Biochemist: The target is a DUF4352 domain-containing protein from Streptomyces: MRTHHTAAILATAATLALTACGPADIKTKPDAATPTSATAADAPAASSSAPAAQTATIGSTLTLKGTGDGEQIAVTVKKWVDPAVSKNEYVKPTDGSRYVAAQLELVNTGTAPYDDSPSNGAKVADAEGQQFNSTLTMGITAGPELPSGVKIAPGGKALGYIVFEVPKDSKVALLHFGLNSGFAEQTGQWTIQ

The starting minibinder is: QSRKKILYYFKKEFNEFVYDLYYIIANFPEDNPNLSPETREIIAFLIRILKKFYKFFLYFNAR

Folding the sequences together gives this model.
């Protein structure tokens, strides 16, 4: 009885995951386009999305403003972990990759409550400028991860790791973080070694 | 403005949804320690697919 229900549940999840994973449909179409259509969409973003970039080192705090009135978060990258090690035996880096992690402290220094998924606004960059988004893990040995959703009242804080997956031979040089899942215009940058 | 706000809200909700699904699948073997090797391979495959889907979503909706 248990075995049959387990198999049926996993088969259903497998079907859903396969159906949900369809990157080829979007990635392959029109990039024939190519520079022209991407150029139009990409070019304006630089001038409109980066009014001020702030740069710090690991351990330093940058204060960022969000999209909402009164949204202001003091962001500290407290620790950098390279490599980061997953606690879950089923959650592993892709072959040829490793995990790295940054411990972020988010202190709401504004007047408004802050509700966001911080991993959506986090990226790391290697020495050649290639960027990597956060990845999903279910625990790392270095310490607790930030929840996928944080709700921080004024004066409150959240603390935890965000994890990234980078190629084994990459030298990670920068961490980027922006509020509101990356939709805020201000970004913070922290140099890494 | 309204399109950016909808995308922001969707990106938040999608992150939490994918995380919850990933949590269920990634922790299923701990709750079911006598799984067959074949079932464990299926779980590992699903985790890889979800990770690729998550990376695709973040890449496609980056900004």
């Amino acid at each position: 009885m248990r075995t049959h229900h387990t198999a049926a549940i996993l088969a259903t999840a497998a079907t859903l995951a396969l159906t949900a994973c369809g990157p080829a449909d979007i990635k392959t179409k029109p990039d024939a386009a190519t520079p022209t259509s991407a150029t139009a969409a990409d070019a304006p973003a630089a001038s409109s999305s980066a009014p001020a970039a702030q740069t710090a080192t690991i351990g330093s705090t940058l204060t960022l403003k969000g999209t909402g009135d009164g949204e202001q978060i003091a962001v500290t990258v407290k620790k950098w972990v390279d490599p980061a090690v997953s606690k879950n035996e089923y959650v592993k880096p892709t072959d040829g990759s490793r995990y790295v992690a940054a411990q972020l402290e988010l202190v709401n220094t504004g007047t408004a409550p802050y509700d966001d998924s911080p991993s959506n606004g986090a990226k790391v960059a290697d020495a050649e400028g290639q960027q990597f988004n956060s990845t999903l893990t279910m625990g790392i040995t270095a310490g607790p991860e930030l929840p996928s959703g944080v709700k921080i009242a004024p004066g409150g804080k959240a603390l935890g790791y965000i994890v990234f997956e980078v190629p084994k031979d990459s030298k990670v040089a920068l961490l980027h973080f922006g509020l509101n899942s990356g939709f805020a215009e201000q970004t913070g940058q922290w140099t890494i070694q | 403005q309204s399109r950016k706000k909808i995308l922001y809200y969707f990106k938040k909700e999608f992150n939490e949804f994918v995380y919850d699904l990933y949590y269920i699948i990634a922790n299923f073997p701990e709750d079911n320690p006598n799984l067959s090797p074949e079932t464990r391979e299926i779980i590992a495959f699903l985790i890889r697919i979800l990770k690729k889907f998550y990376k695709f979503f973040l890449y496609f909706n980056a900004r």

Structural biologist: All structures and binding effects here are computed estimates, and none has been tested experimentally.

Biochemist: What does K4->R + N15->S + E30->Q do?

Structural biologist: It is predicted to be beneficial and becomes the working design. All three mutations lie in the binder's first helix. K4 only grazes target F183, whereas arginine rests against it and hydrogen-bonds to its backbone. S15 keeps asparagine's hydrogen bond to target N120 but gives up S117 and S119. Position 30 makes no lasting contact either way. Arginine's reach may help, but the binder also shifts, and no mutation can be credited alone.

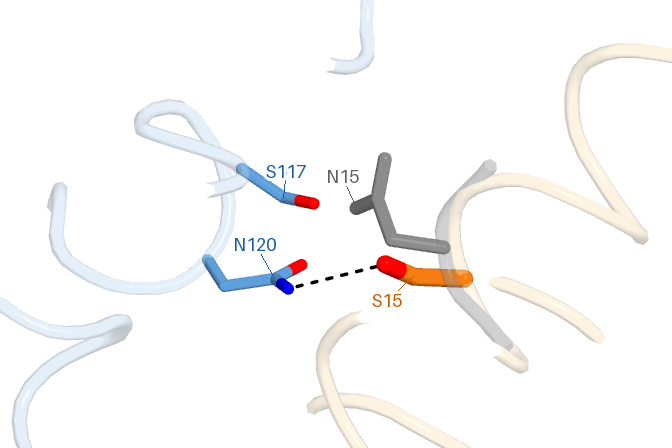
N15->S near target S117 and N120, with the old side chain gray, the new one orange and target residues blue. Dashes in these pictures mark polar contacts in a single prediction; a bond that most other predictions lack is treated as absent in the text.

Biochemist: And Q1->K, at the binder's N-terminus?

Structural biologist: The predicted effect is neutral, so Q1 stays. Neither side chain settles against the target.

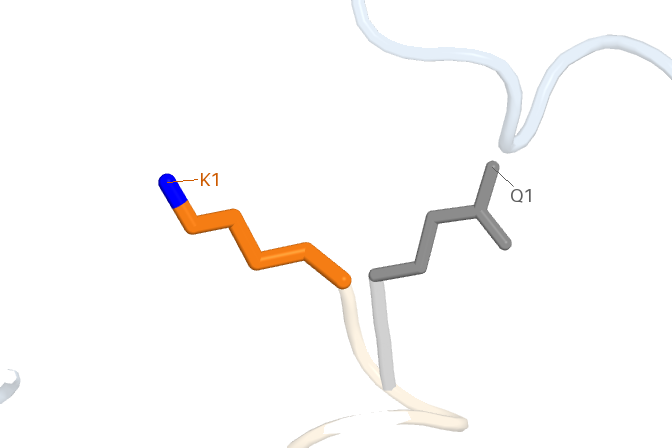
Q1->K, with no target residue near enough to draw.

Biochemist: What about Q30->L?

Structural biologist: It scores level with the working design and is set aside. Leucine reaches target N88 and Y90, which glutamine does not, but the binder moves and its A26 leaves target M138. The gain and loss may cancel.

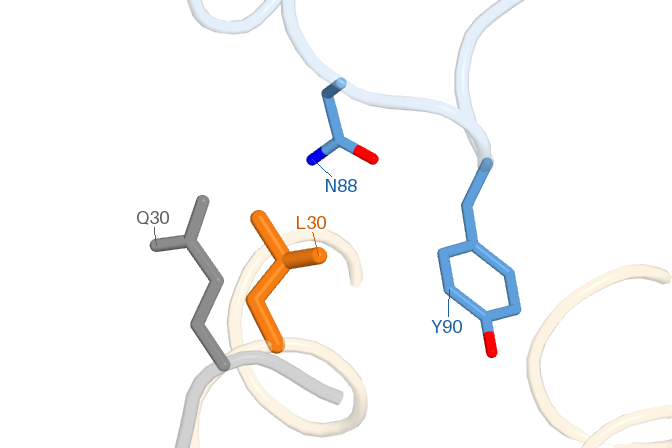
Q30->L with target N88 and Y90.

Biochemist: How does L7->I + Y8->K fare?

Structural biologist: By the model, it is much less likely to bind, and is dropped. Binder Y8 hydrogen-bonds to target D115, D116 and N180 while lying against S181 and F183. Lysine retains only F183 and bonds to target T67 instead. I7 keeps leucine's contact with target F183 and adds T19 and A20. Losing tyrosine's network could matter, but so could putting a beta-branched residue into the helix.

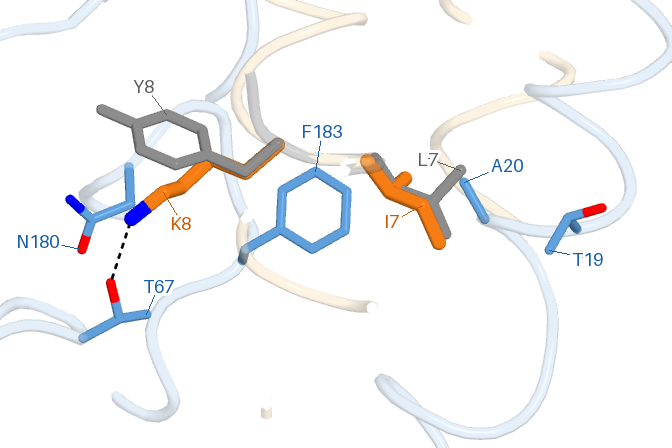
L7->I + Y8->K with target T19, A20, T67, N180 and F183.

Biochemist: What happens with E16->A, midway along the first helix?

Structural biologist: That is predicted to be deleterious, so E16 remains. Glutamate hydrogen-bonds to target S117 and covers S148 and G149, while alanine just brushes S148. The mutation removes a negative charge near target D115, but apparently leaves too little side chain to fill the site.

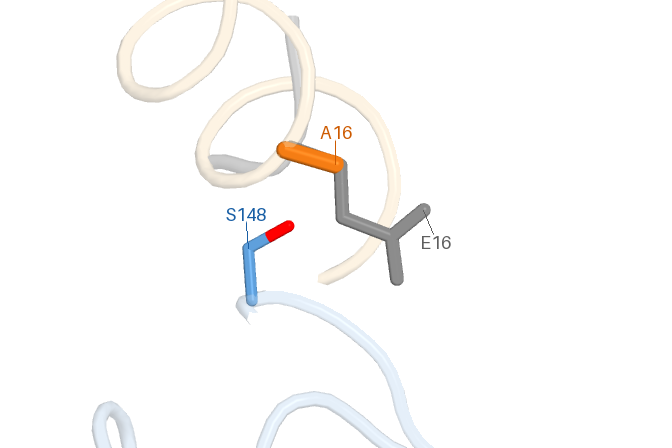
E16->A with target S148.

Biochemist: And Y23->R + R63->N?

Structural biologist: This mutant scores above the working design and replaces it. In the first helix, R23 leans on target M138 as tyrosine does. At the binder's C-terminus, N63 skims target G182, where arginine has no stable contact. Such small differences don't explain the gain or tell us which mutation supplies it.

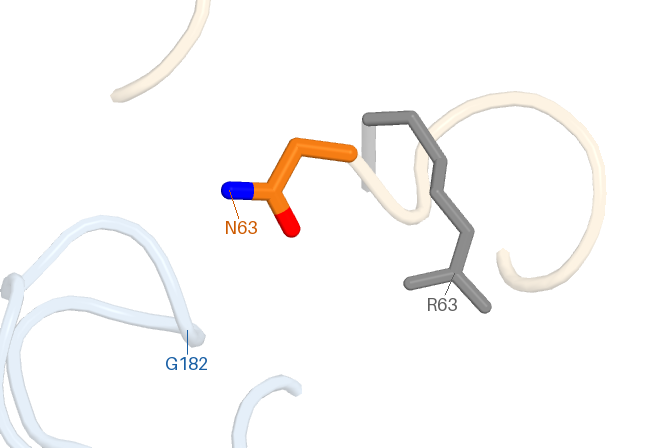
R63->N with target G182.

Biochemist: What does Y19->M change?

Structural biologist: The model makes it more likely to bind, and it joins the working design. Tyrosine, in the first helix, touches target M138 and S148; methionine keeps S148 and trades M138 for S119 and L136. The binder repositions, its D20 hydrogen-bonding to target S148 and its R23 forming a salt bridge with target E145, though hydrogen bonds to target S117 go. A slimmer, flexible side chain probably lets the helix seat better.

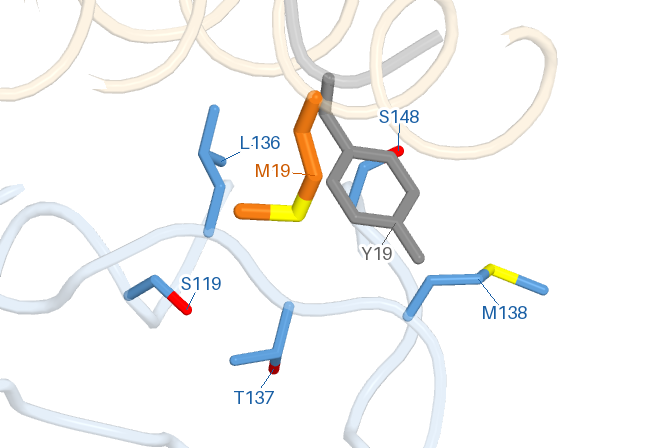
Y19->M with target S119, L136, T137, M138 and S148.

Biochemist: How about R4->F + Y8->T + E16->Y?

Structural biologist: It is predicted to be strongly deleterious and is discarded. The mutations replace side chains that engage target F183, the patch around D115, and S148 and G149. The model cannot place this binder reliably, so there are no new contacts to interpret.

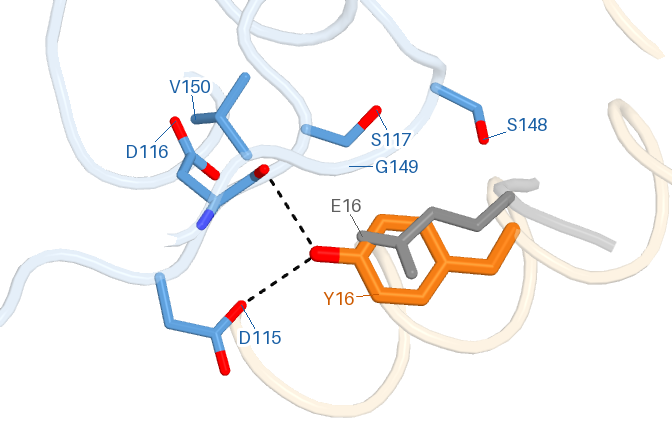
E16->Y with target D115, D116, S117, S148, G149 and V150.

Biochemist: And E16->I + F60->I?

Structural biologist: Predicted binding is essentially unchanged, and neither is kept. Isoleucine covers target S117, S148 and G149 just as glutamate does, suggesting that bulk matters more here than charge. Position 60, in the second helix, has no regular target partner before or after.

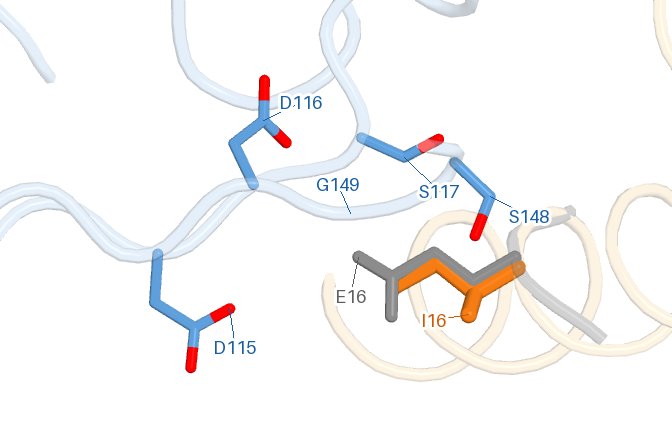
E16->I with target D115, D116, S117, S148 and G149.

Biochemist: What comes of K12->L + L58->Y + N63->V?

Structural biologist: It scores far below the working design, which stands. Leucine in the first helix touches target D116 and S117 but cannot make K12's salt bridge to D115. V63 loses asparagine's hydrogen bond to the backbone of target G182, which is present in the working design. Y58, in the second helix, meets target N133 as leucine does. The lost polar pairings are plausible causes, though none is isolated.

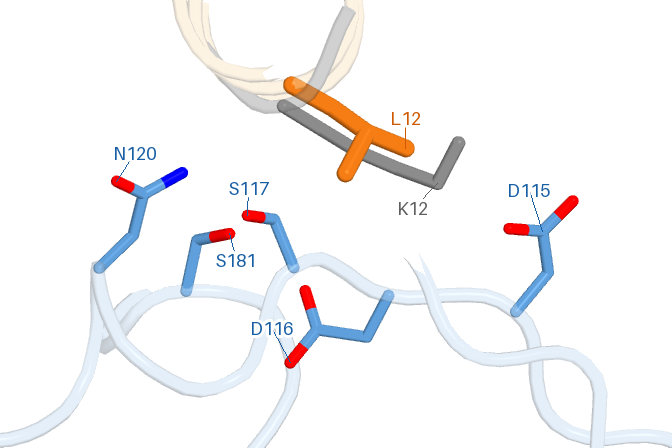
K12->L with target D115, D116, S117, N120 and S181.

Biochemist: What about Y8->M + E16->F + F28->I?

Structural biologist: Binding is much less likely, by the model, so these are left out. M8 touches target N180 and F183 without tyrosine's hydrogen bonds. F16 keeps target S148 and G149 but loses S117, and position 28 has no steady contact either way. The binder shifts and its R23 parts from target E145. An aromatic ring at 16 might be too bulky, but the change at 8 clouds that reading.

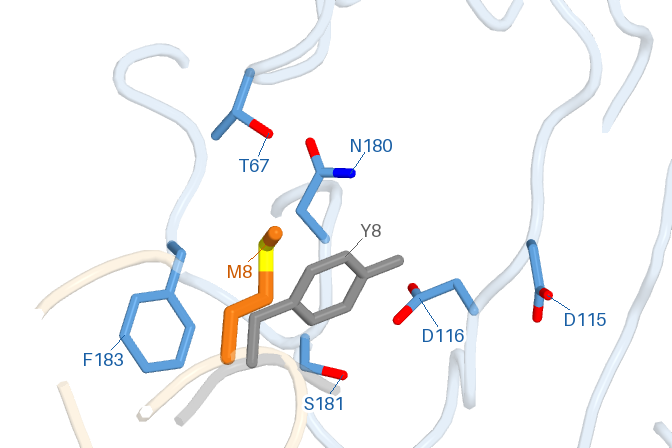
Y8->M with target T67, D115, D116, N180, S181 and F183.

Biochemist: And E16->I alone?

Structural biologist: It is predicted to be neutral, and glutamate stays. Isoleucine again spans target S117, S148 and G149. Beside the alanine result, this points to a need for moderate bulk, while removing the like charge near target D115 brings no net benefit.

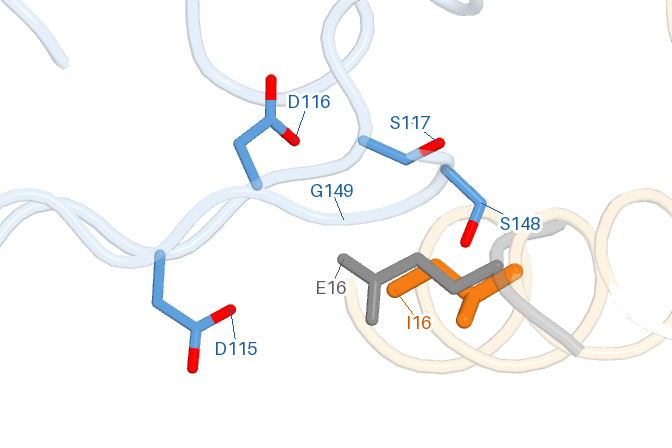
E16->I with target D115, D116, S117, S148 and G149.

Biochemist: What does Y8->R do?

Structural biologist: It scores about the same as the working design, which keeps Y8. Arginine lies against target N180 and F183 and hydrogen-bonds to T67 in place of D115, D116 and N180. Tyrosine's particular bonds therefore look dispensable, and their loss alone cannot explain the other mutants at this position. Perhaps arginine's flat, hydrogen-bonding end stands in for the ring.

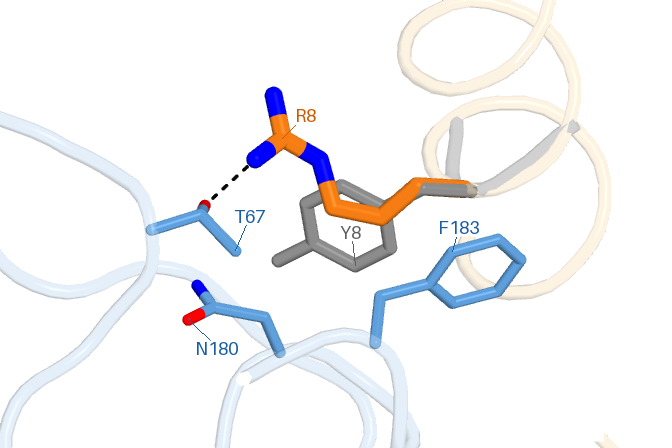
Y8->R with target T67, N180 and F183.

Biochemist: And L58->Q?

Structural biologist: The model finds it about as likely to bind, so L58 is retained. Glutamine keeps the contact with target N133 and adds a hydrogen bond to N120. As the binder adjusts, its Y54 gains bonds to target S119 and S134, but its R4, Y8 and K11 lose bonds to the target backbone. One helix seems to gain what the other gives up.

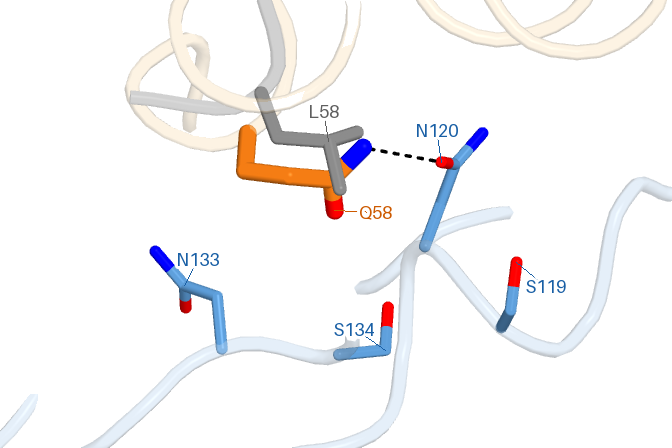
L58->Q with target S119, N120, N133 and S134.

Biochemist: How does Y8->E + K11->M + A26->L compare?

Structural biologist: This first-helix trio is predicted to be highly deleterious and is not adopted. E8 bonds to target T67 rather than D115, D116 and N180. M11 preserves lysine's packing but not its hydrogen bond to the backbone of target S181. L26 adds target Y90 and V91 while losing alanine's backbone bond to N88. An acid near the target's aspartates, or a leucine wedging the helix away, could each contribute.

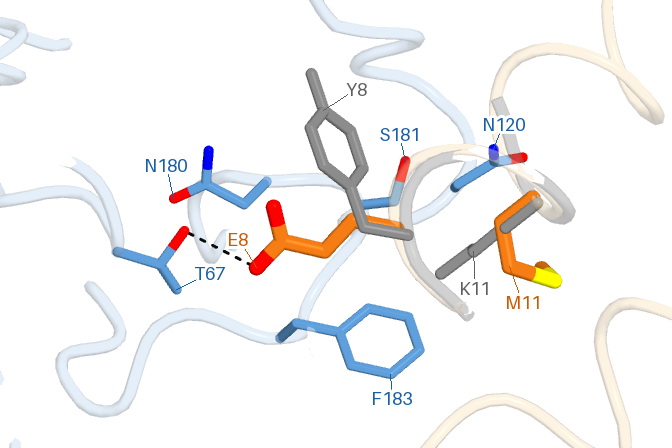
Y8->E + K11->M with target T67, N120, N180, S181 and F183.

Biochemist: What about I42->V, in the second helix?

Structural biologist: The prediction is neutral, and I42 stays. Neither residue holds a target contact, so trimming one carbon seems to matter little, despite a shift in the binder's position.

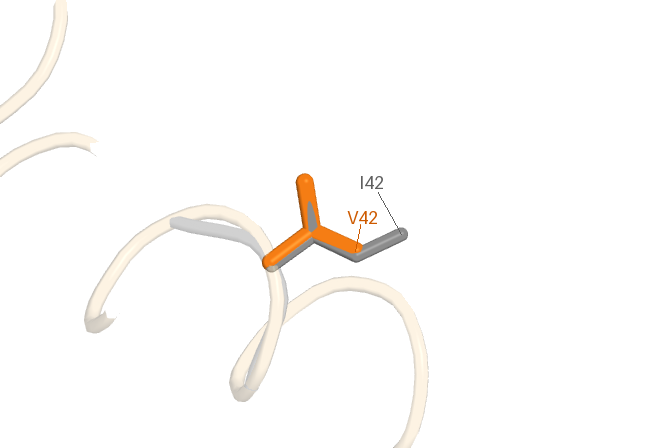
I42->V, with no target residue near enough to draw.

Biochemist: And P29->I, late in the first helix?

Structural biologist: It scores alongside the working design and is not carried forward. Both side chains rest on target Y90. Binder Q30 picks up target N88 and E89, while binder A44 and I47 slip off Y90, which looks like an even exchange.

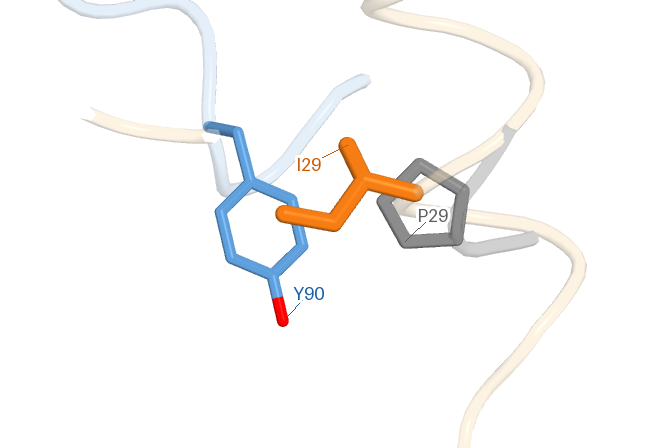
P29->I with target Y90.

Biochemist: What happens with F17->H + I47->M + Y54->N?

Structural biologist: The model rates it far less likely to bind, so the working design holds. In the second helix, Y54 covers target T135 and L136, but the smaller asparagine reaches only L136. M47 keeps isoleucine's contact with target Y90. Position 17 has no lasting target contact, though histidine could disturb the binder's own packing. That or the lost tyrosine ring may be responsible.

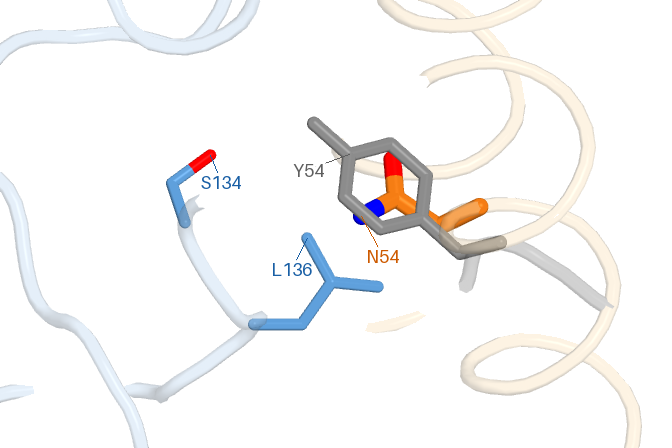
Y54->N with target S134 and L136.

Biochemist: Which design comes out best overall?

Structural biologist: The one carrying K4->R + N15->S + Y19->M + Y23->R + E30->Q + R63->N, which scores far above the start and has a confidently predicted interface: QSRRKILYYFKKEFSEFVMDLYRIIANFPQDNPNLSPETREIIAFLIRILKKFYKFFLYFNAN

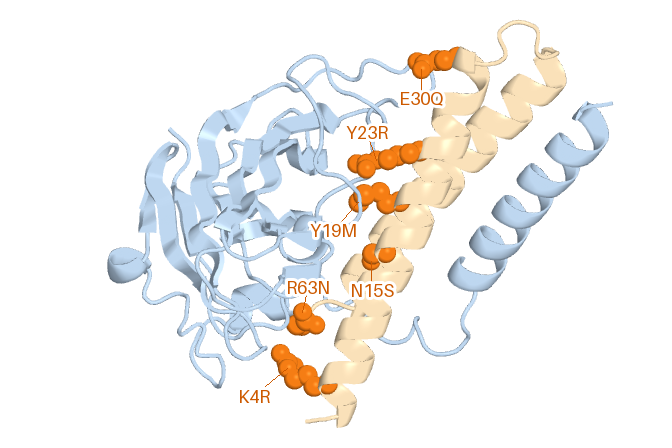
The final complex, with the target pale blue, the binder pale orange and side chains that differ from the start as orange spheres.

Biochemist: So what does this target want from a binder?

Structural biologist: The predictions favor a first helix that mixes polar pairing with close packing along the target's loops. That means arginine at 4 by target F183, tyrosine or arginine at 8 by N180 and F183, lysines at 11 and 12 for S181 and D115, and serine at 15 for N120. Position 16 suits a medium-sized side chain over target S148 and G149, charged or not. Flexible methionine at 19, against target L136, is the only gain traced to a single mutation, and with it binder R23 reaches target E145.

Binder Y22 and Y54 cover target L136, binder P29 and I47 meet Y90, and binder K51 pairs with E165, though Y22 and K51 are never varied. Positions 1, 30, 42, 58 and 60 tolerate some change.

The predictions argue against alanine at 16. More tentatively, since these appear only in combinations, they disfavor aromatics at 16, lysine, threonine, methionine or glutamate at 8, nonpolar replacements for K11, K12 or N63, and shrinking Y54.